Shaping a minibinder for Glr3497

The target is the Glr3497 protein from Gloeobacterales, or possibly one domain of it: MSTSLSLKDTQRGDVRLETDLPPLAGYLRKPDHWIPVGFRPLKVEAAAGTYRLQLPEFGALGFRVAPRVALRVVEEDERLYRLHSVPLPDPGYAVDFDGLFRLDPAARAVAVFWEANFGIRIELPGFLGMFPQPVVQAAAQAAVSAMNAGVCRSLVGNICRDFRARPPGSP

The starting binder has 85 residues: SEDSPEDAGLSPEEKAERKRLRKEAVEFVKAELKVLDKKVKVQSEAEKKHLKETGEPLLSFATASELEKIVKITRAGLKYLEKRL

A model of the two together, with the target as the first chain:
Amino acid sequence: MSTSLSLKDTQRGDVRLETDLPPLAGYLRKPDHWIPVGFRPLKVEAAAGTYRLQLPEFGALGFRVAPRVALRVVEEDERLYRLHSVPLPDPGYAVDFDGLFRLDPAARAVAVFWEANFGIRIELPGFLGMFPQPVVQAAAQAAVSAMNAGVCRSLVGNICRDFRARPPGSP
Amino acid sequence: SEDSPEDAGLSPEEKAERKRLRKEAVEFVKAELKVLDKKVKVQSEAEKKHLKETGEPLLSFATASELEKIVKITRAGLKYLEKRL
């Protein structure tokens, strides 16, 4: 008596970095560096351009899931970097993630716009059938949205802190 | 307790099983609320401490406010189930 539930959440934001475009683009071209830094304190396993990690546990009404994700990074051009999920064969859930960084240079800074589209299909425990479907939907949505917002907040914050702290003239 | 519309037409055996399942769900959700209430308190104190010590917001995977929203939804769910015991 389990329920399959599909949830989606989009987070968006921007940050301004006092830099020229080439240093920032050079930084983003090295995902072997910024992916592990950005996802701290989560452990990231990198192999052949694929980054695997377990997302923070989320849930509500007593259900909990800590999904594994595998990500790849693609530079579409100097000003556009995308993160895509790669399917993993996990029982009980399937993740579909698509995110981006868009760089918009100005005279003394680069505006970095970001977006994260998180999707997950989850097989929920049968006891959730005791609740009305709208309650289950609202609870699960709140949990997914909090997790996506928190991961995005940490990723962007860690990357910006790391970028700002690097030595001048760093490659 | 309350007559539940979703139980109408069920055999006595089916009604007993659903009542048992509701009781199990209530106990499970109560236990979850205790864990969540503690997480809200711990997270709230960590946020206050970090802000006081550094002047900057704590970077975390869930804020106390986000956890409180989940608590509120979970409490509403518990109230729904308790009316149907």
């Amino acid at each position: 008596m389990s329920t399959s539930l599909s949830l989606k959440d989009t987070q968006r934001g921007d940050v301004r970095l006092e830099t020229d475009l080439p240093p920032l683009a050079g930084y983003l071209r090295k995902p072997d560096h910024w992916i592990p830094v950005g996802f701290r304190p989560l452990k990231v396993e990198a192999a052949a351009g694929t980054y695997r990690l377990q997302l923070p546990e989320f849930g509500a009404l007593g259900f909990r899931v800590a999904p594994r994700v595998a990500l790849r990074v693609v530079e579409e051009d100097e000003r556009l970097y995308r993160l895509h999920s790669v399917p993993l064969p996990d029982p009980g859930y399937a993740v579909d993630f698509d995110g981006l960084f868009r760089l918009d240079p100005a005279a003394r800074a680069v505006a970095v716009f970001w977006e994260a589209n998180f999707g997950i299909r989850i097989e929920l425990p049968g006891f959730l059938g005791m609740f009305p479907q709208p309650v289950v939907q609202a609870a699960a949505q709140a949990a997914v949205s909090a997790m996506n917002a928190g991961v995005c907040r940490s990723l962007v914050g860690n990357i910006c802190r790391d970028f700002r702290a690097r030595p001048p003239g760093s490659p | 307790s309350e007559d539940s519309p979703e139980d109408a037409g069920l055999s006595p055996e089916e009604k007993a099983e659903r009542k048992r399942l509701r009781k199990e769900a209530v106990e499970f959700v109560k236990a979850e609320l205790k864990v969540l209430d503690k997480k809200v308190k711990v997270q709230s104190e960590a946020e206050k401490k970090h802000l006081k010590e550094t002047g900057e917001p704590l970077l975390s995977f869930a804020t106390a406010s986000e956890l409180e929203k989940i608590v509120k939804i979970t409490r509403a769910g518990l109230k729904y189930l308790e009316k149907r015991l």

The target site runs from a hydrophobic patch (F127, M130, F131), past a stretch of strand and loop (G59 to R64), to a helical face bearing A142, A143, A146 and R153, with P41, L42 and P56 nearby. The binder meets it with two helices and their connecting loop. Every structure and binding effect here comes from computation, and none is measured. Each step modifies the baseline, the best design so far.

Q: What do F28Y, L59I, I70Q and T74Q do together?

A: Computed binding holds level. Binder Q74 adds a hydrogen bond to the backbone of target L61, while Y28 loses target G62 and Q70 loses target A60. In the binder's loop, I59 rests on target S154 instead of G157. Gains and losses may cancel, and the starting design remains the baseline.

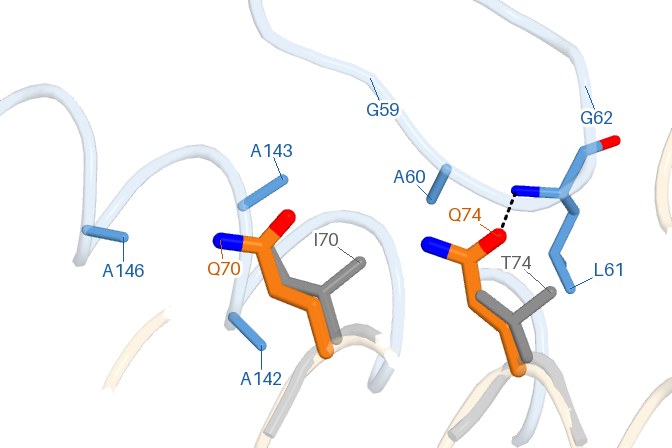
I70Q and T74Q near target A60, L61, A142 and A143, with old side chains gray, new ones orange and target residues blue. These views use one predicted model apiece and draw its polar contacts as dashes; the text goes by what most predictions agree on, which may be fewer bonds.

Q: How about L21Y, R22F, G77V and L81F?

A: The set is predicted to impair binding and is dropped. Binder Y21 and F22 lie against target M130, and V77 reaches target L61, F131 and V135. However, F81 lets go of M130, and the binder's E32 and T74 lose packing on target G62 and L61. The added bulk may disturb how the helices sit.

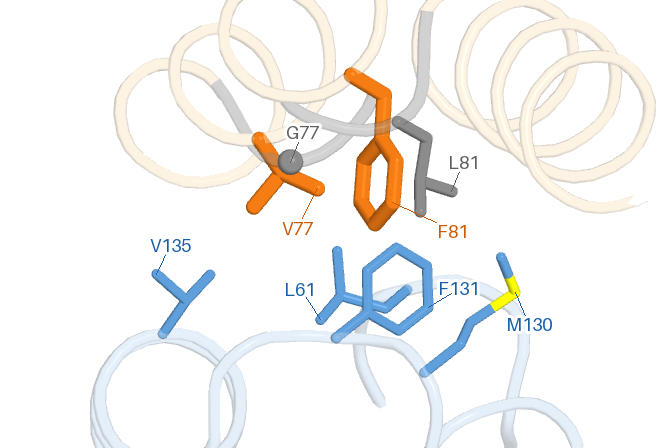
G77V and L81F beside target L61, M130, F131 and V135.

Q: What follows from L21M, R22L, E66F and L78V?

A: The design ranks about the same, so the baseline stays. Binder M21 and L22 touch target M130, while V78 makes no lasting contact. F66 keeps target A146 but gives up the salt bridge to R153. A new bridge between binder K39 and target E57 might compensate.

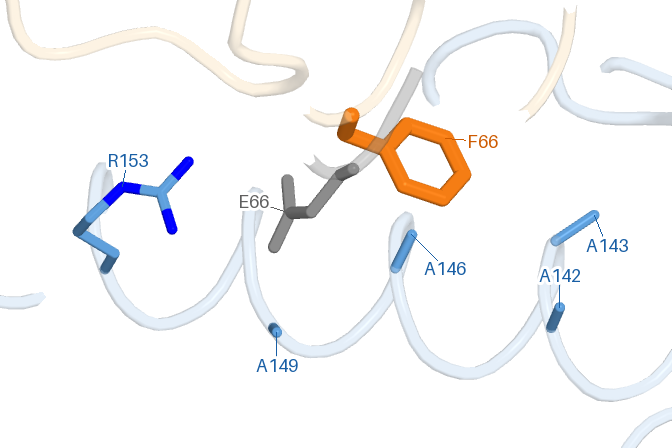
E66F near target A146, A149 and R153.

Q: What happens with K39P, in the binder's first helix?

A: Computed binding is essentially unchanged, and the mutation is not kept. The lysine sits near target R64, positive beside positive, whereas proline makes no steady contact. Either that repulsion is minor or proline's usual cost in a helix offsets the relief.

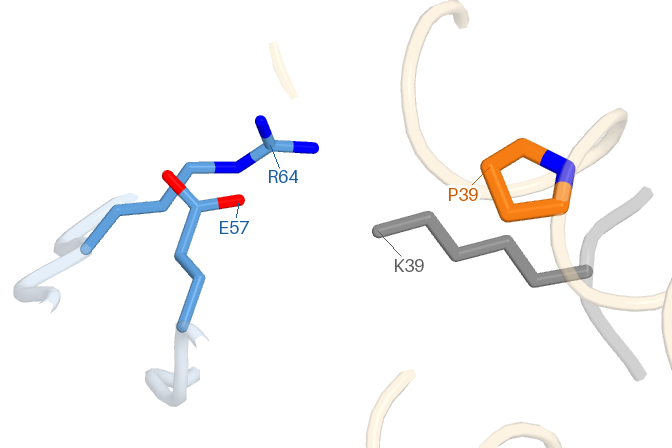
K39P with target E57 and R64.

Q: And L59T, in the binder's loop?

A: It leaves the ranking, and the baseline, where they are. Leucine leans on target G157, and the shorter threonine settles on S154. This position seems not to require a large hydrophobic side chain.

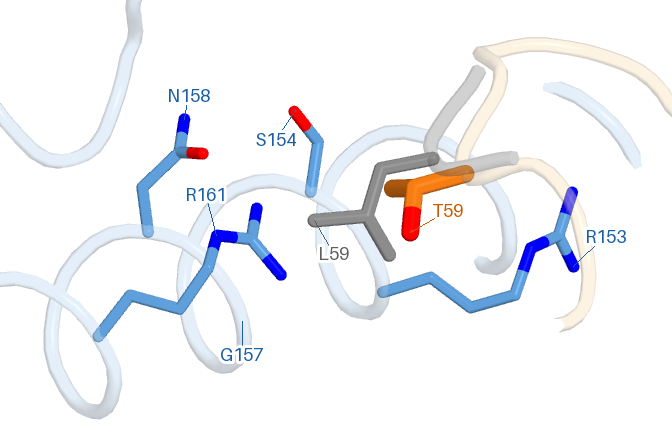
L59T near target S154, G157 and R161.

Q: What does F61K do in the same loop?

A: No real change in binding is predicted, and phenylalanine stays. The binder's ring nestles among target P41, L42, P56, V151 and S154, and lysine loses all that packing. K61 takes over from binder S60 in hydrogen bonding to target R153 through the backbone, while binder A62 and K69 gain target A146 and A142. That rearrangement may cover the loss.

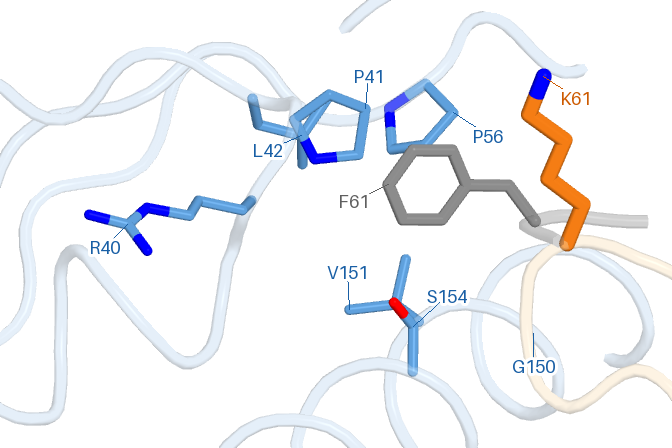
F61K among target P41, L42, P56, V151 and S154.

Q: How does V29T fare?

A: It ranks alongside the baseline and is set aside. Valine in the binder's first helix rests on target F131, which the similarly shaped but more polar threonine only grazes. That contact appears dispensable.

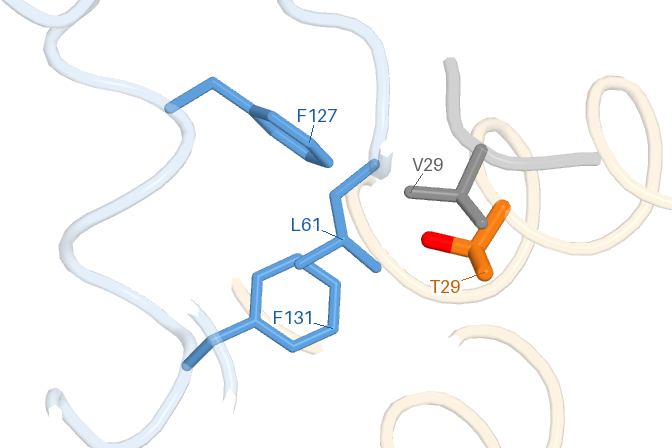
V29T near target L61, F127 and F131.

Q: What about E56Y, F61Y, T74F and Y80F?

A: Computed binding goes down, so none is retained. Binder Y56 makes no stable contact, Y61 adds target G150, F74 spreads across target A60, L61 and A139, and F80 stays on P132. Binder E32 loses target G62. These mostly broader contacts do not explain the decline.

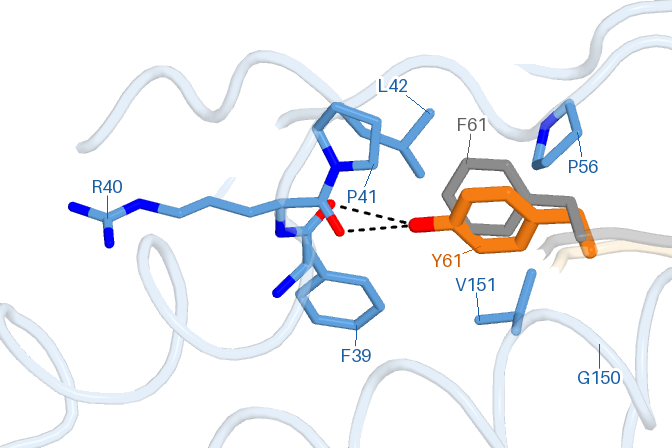
F61Y among target P41, L42, P56, G150 and V151.

Q: What comes of D37E, E68K, K69L and T74D?

A: Computed binding goes up sharply, and all four enter the baseline. Binder positions 37, 68 and 69 have no steady target contact before or after, though they could affect helix stability or charge balance. D74 trades threonine's packing on target L61 for a hydrogen bond to its backbone, a natural role for a carboxylate. Binder I73 now covers that leucine, Y80 gains target F131, and the S60 backbone bonds to target S154.

No single mutation can take the credit. Binder Q74 also bonds to target L61 in a design that gains nothing, so the bond alone is an incomplete explanation.

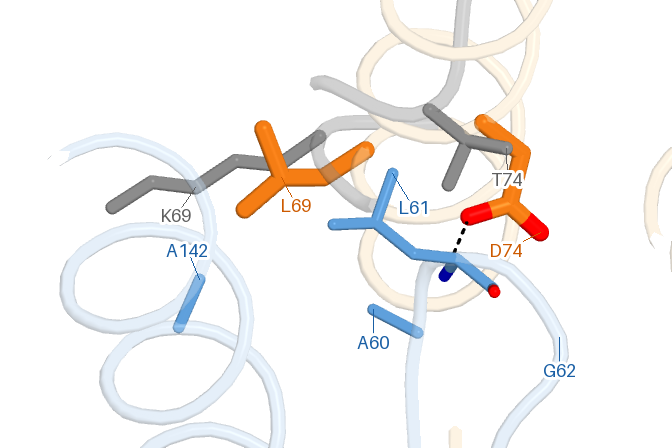
T74D and K69L with target A60, L61, G62 and A142.

Q: What is the effect of E66R, in the binder's second helix?

A: The design ranks lower, and glutamate stays. Arginine touches target A146 but replaces the salt bridge to R153 with a like charge. Binder S60 also loses its backbone hydrogen bonds to target R153 and S154. Since the set containing uncharged F66 is tolerated, repulsion and a disturbed loop are likelier causes than the missing bridge alone.

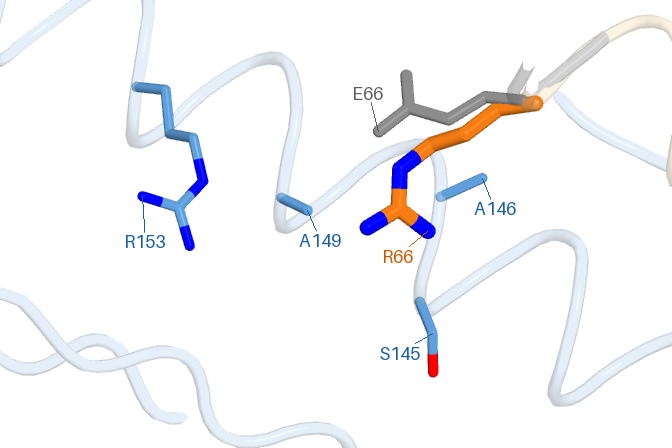
E66R near target A146 and R153.

Q: Where do R18P, F28H, F61Y and A62G leave the design?

A: It ranks about level, and the baseline stands. Binder H28 preserves the contacts with target G62 and F127, while P18 and G62 of the binder remain marginal. Y61 touches just target P56 and G150, losing most of phenylalanine's neighbors. Again, that loop packing looks negotiable.

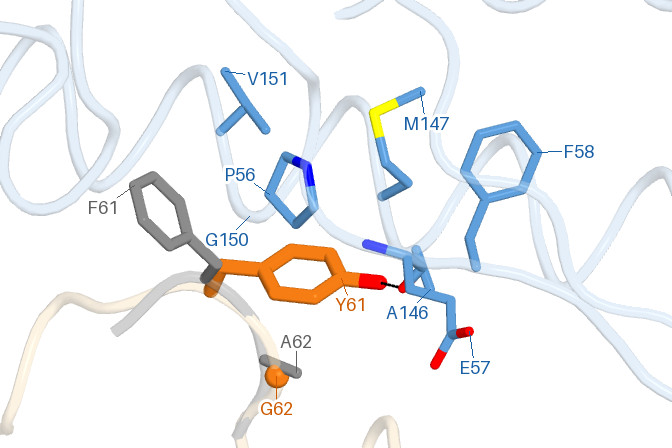
F61Y and A62G near target P56, A146, G150 and V151.

Q: What does E32N bring?

A: Computed binding hardly moves, so it is not adopted. Binder N32 still lies on target G62 but lacks glutamate's salt bridge to R64, suggesting that this charge pair contributes little.

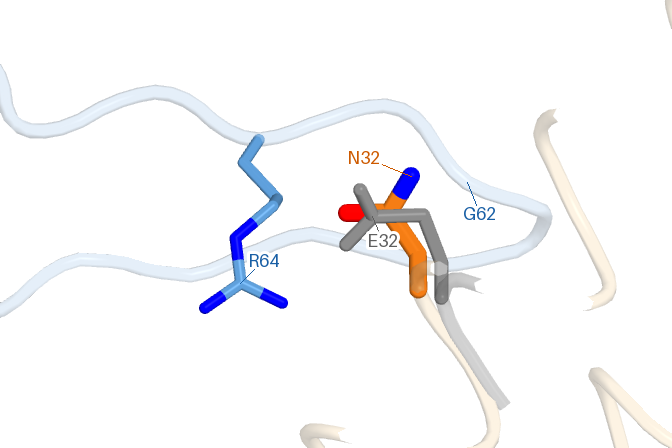
E32N beside target G62 and R64.

Q: And V35Q, a turn along that helix?

A: Its predicted effect is neutral, and valine stays. Both binder side chains merely brush target R64, so glutamine's extra length and polarity find no evident use.

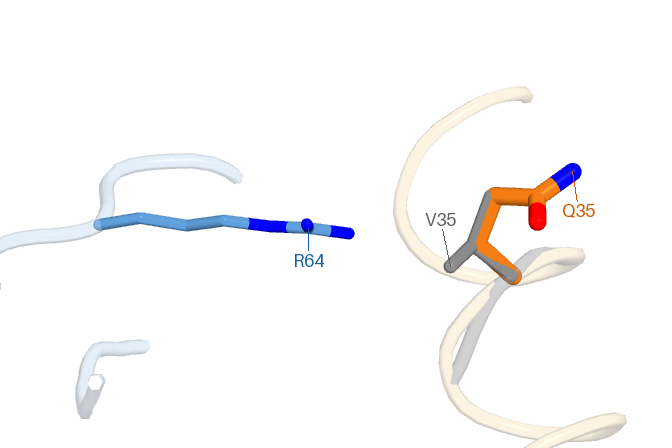
V35Q near target R64.

Q: What happens with I70Y?

A: It is predicted to impair binding severely and is discarded. The binder's isoleucine sits against target A60 and A143. Tyrosine keeps A143 but exchanges A60 for F58, and binder I73 loses target A139. The rigid ring is probably too bulky for this alanine-lined spot, where flexible glutamine is tolerated within an earlier set.

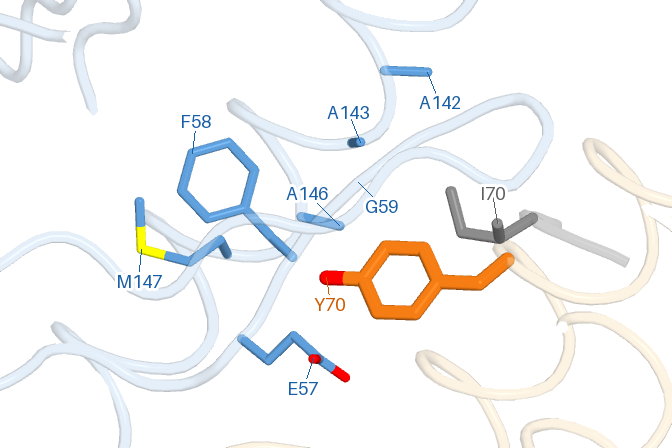
I70Y among target F58, G59, A142 and A143.

Q: How does A25G turn out?

A: Computed binding goes up, and G25 joins the baseline. The binder's alanine presses on target F127, which glycine scarcely reaches. Its neighbors gain instead: binder L21 and E24 meet F127, and R18 meets target M130. Glycine usually destabilizes helices, but removing a methyl here may let this one settle closer to the hydrophobic patch.

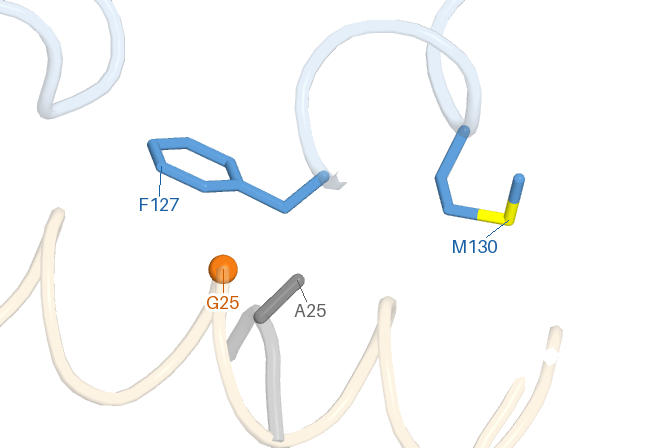
A25G beside target F127 and M130.

Q: What do R18S, G25Q, L59V and L81Q do?

A: The design ranks far lower, and the baseline is kept. Binder Q25 now contacts target F127 and M130, while L21 loses both, E24 loses F127 and S18 loses M130. Q81 adds a hydrogen bond to the target's M130 backbone. V59 moves from target G157 and R161 to S154, much as the tolerated threonine does. Crowding at binder position 25 is a plausible cause, though it is not isolated.

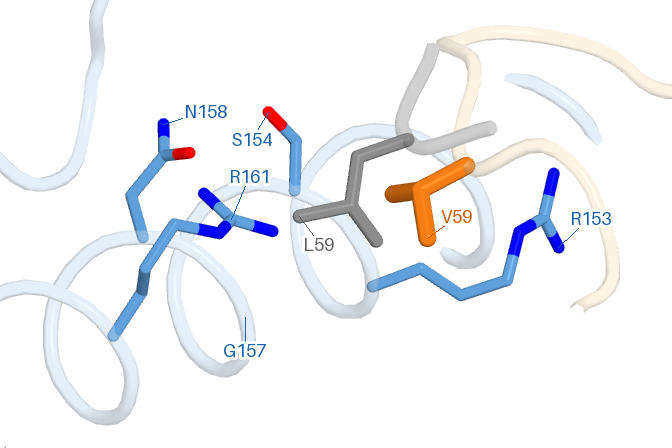
L59V near target S154, G157 and R161.

The best design overall carries A25G, D37E, E68K, K69L and T74D. It ranks far above the start, with a confidently predicted interface: SEDSPEDAGLSPEEKAERKRLRKEGVEFVKAELKVLEKKVKVQSEAEKKHLKETGEPLLSFATASELKLIVKIDRAGLKYLEKRL

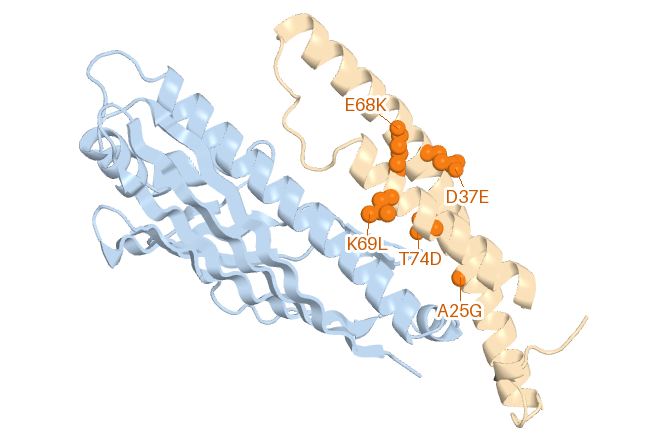
The whole final complex, with the target pale blue, the binder pale orange and side chains that differ from the start as orange spheres.

So what does this target want? At its F127, M130 and F131 patch, the predictions favor hydrophobic cover from binder L21, F28, Y80 and L81, with glycine leaving room at 25. Around target A60, L61 and the helical alanines, they favor aliphatic side chains at binder 70 and 73. They also favor binder D74 at the target's L61 backbone, though only as tested alongside E37, K68 and L69. Target R153 suits an acidic binder residue at 66 and a backbone hydrogen bond from the loop at S60.

Binder F61 packs extensively but appears replaceable, and positions 29, 32, 35, 39 and 59 tolerate the single mutations tried. The predictions argue against a large ring at binder 70, a positive charge at 66 and, less certainly, a long side chain at 25 or several aromatic additions at once.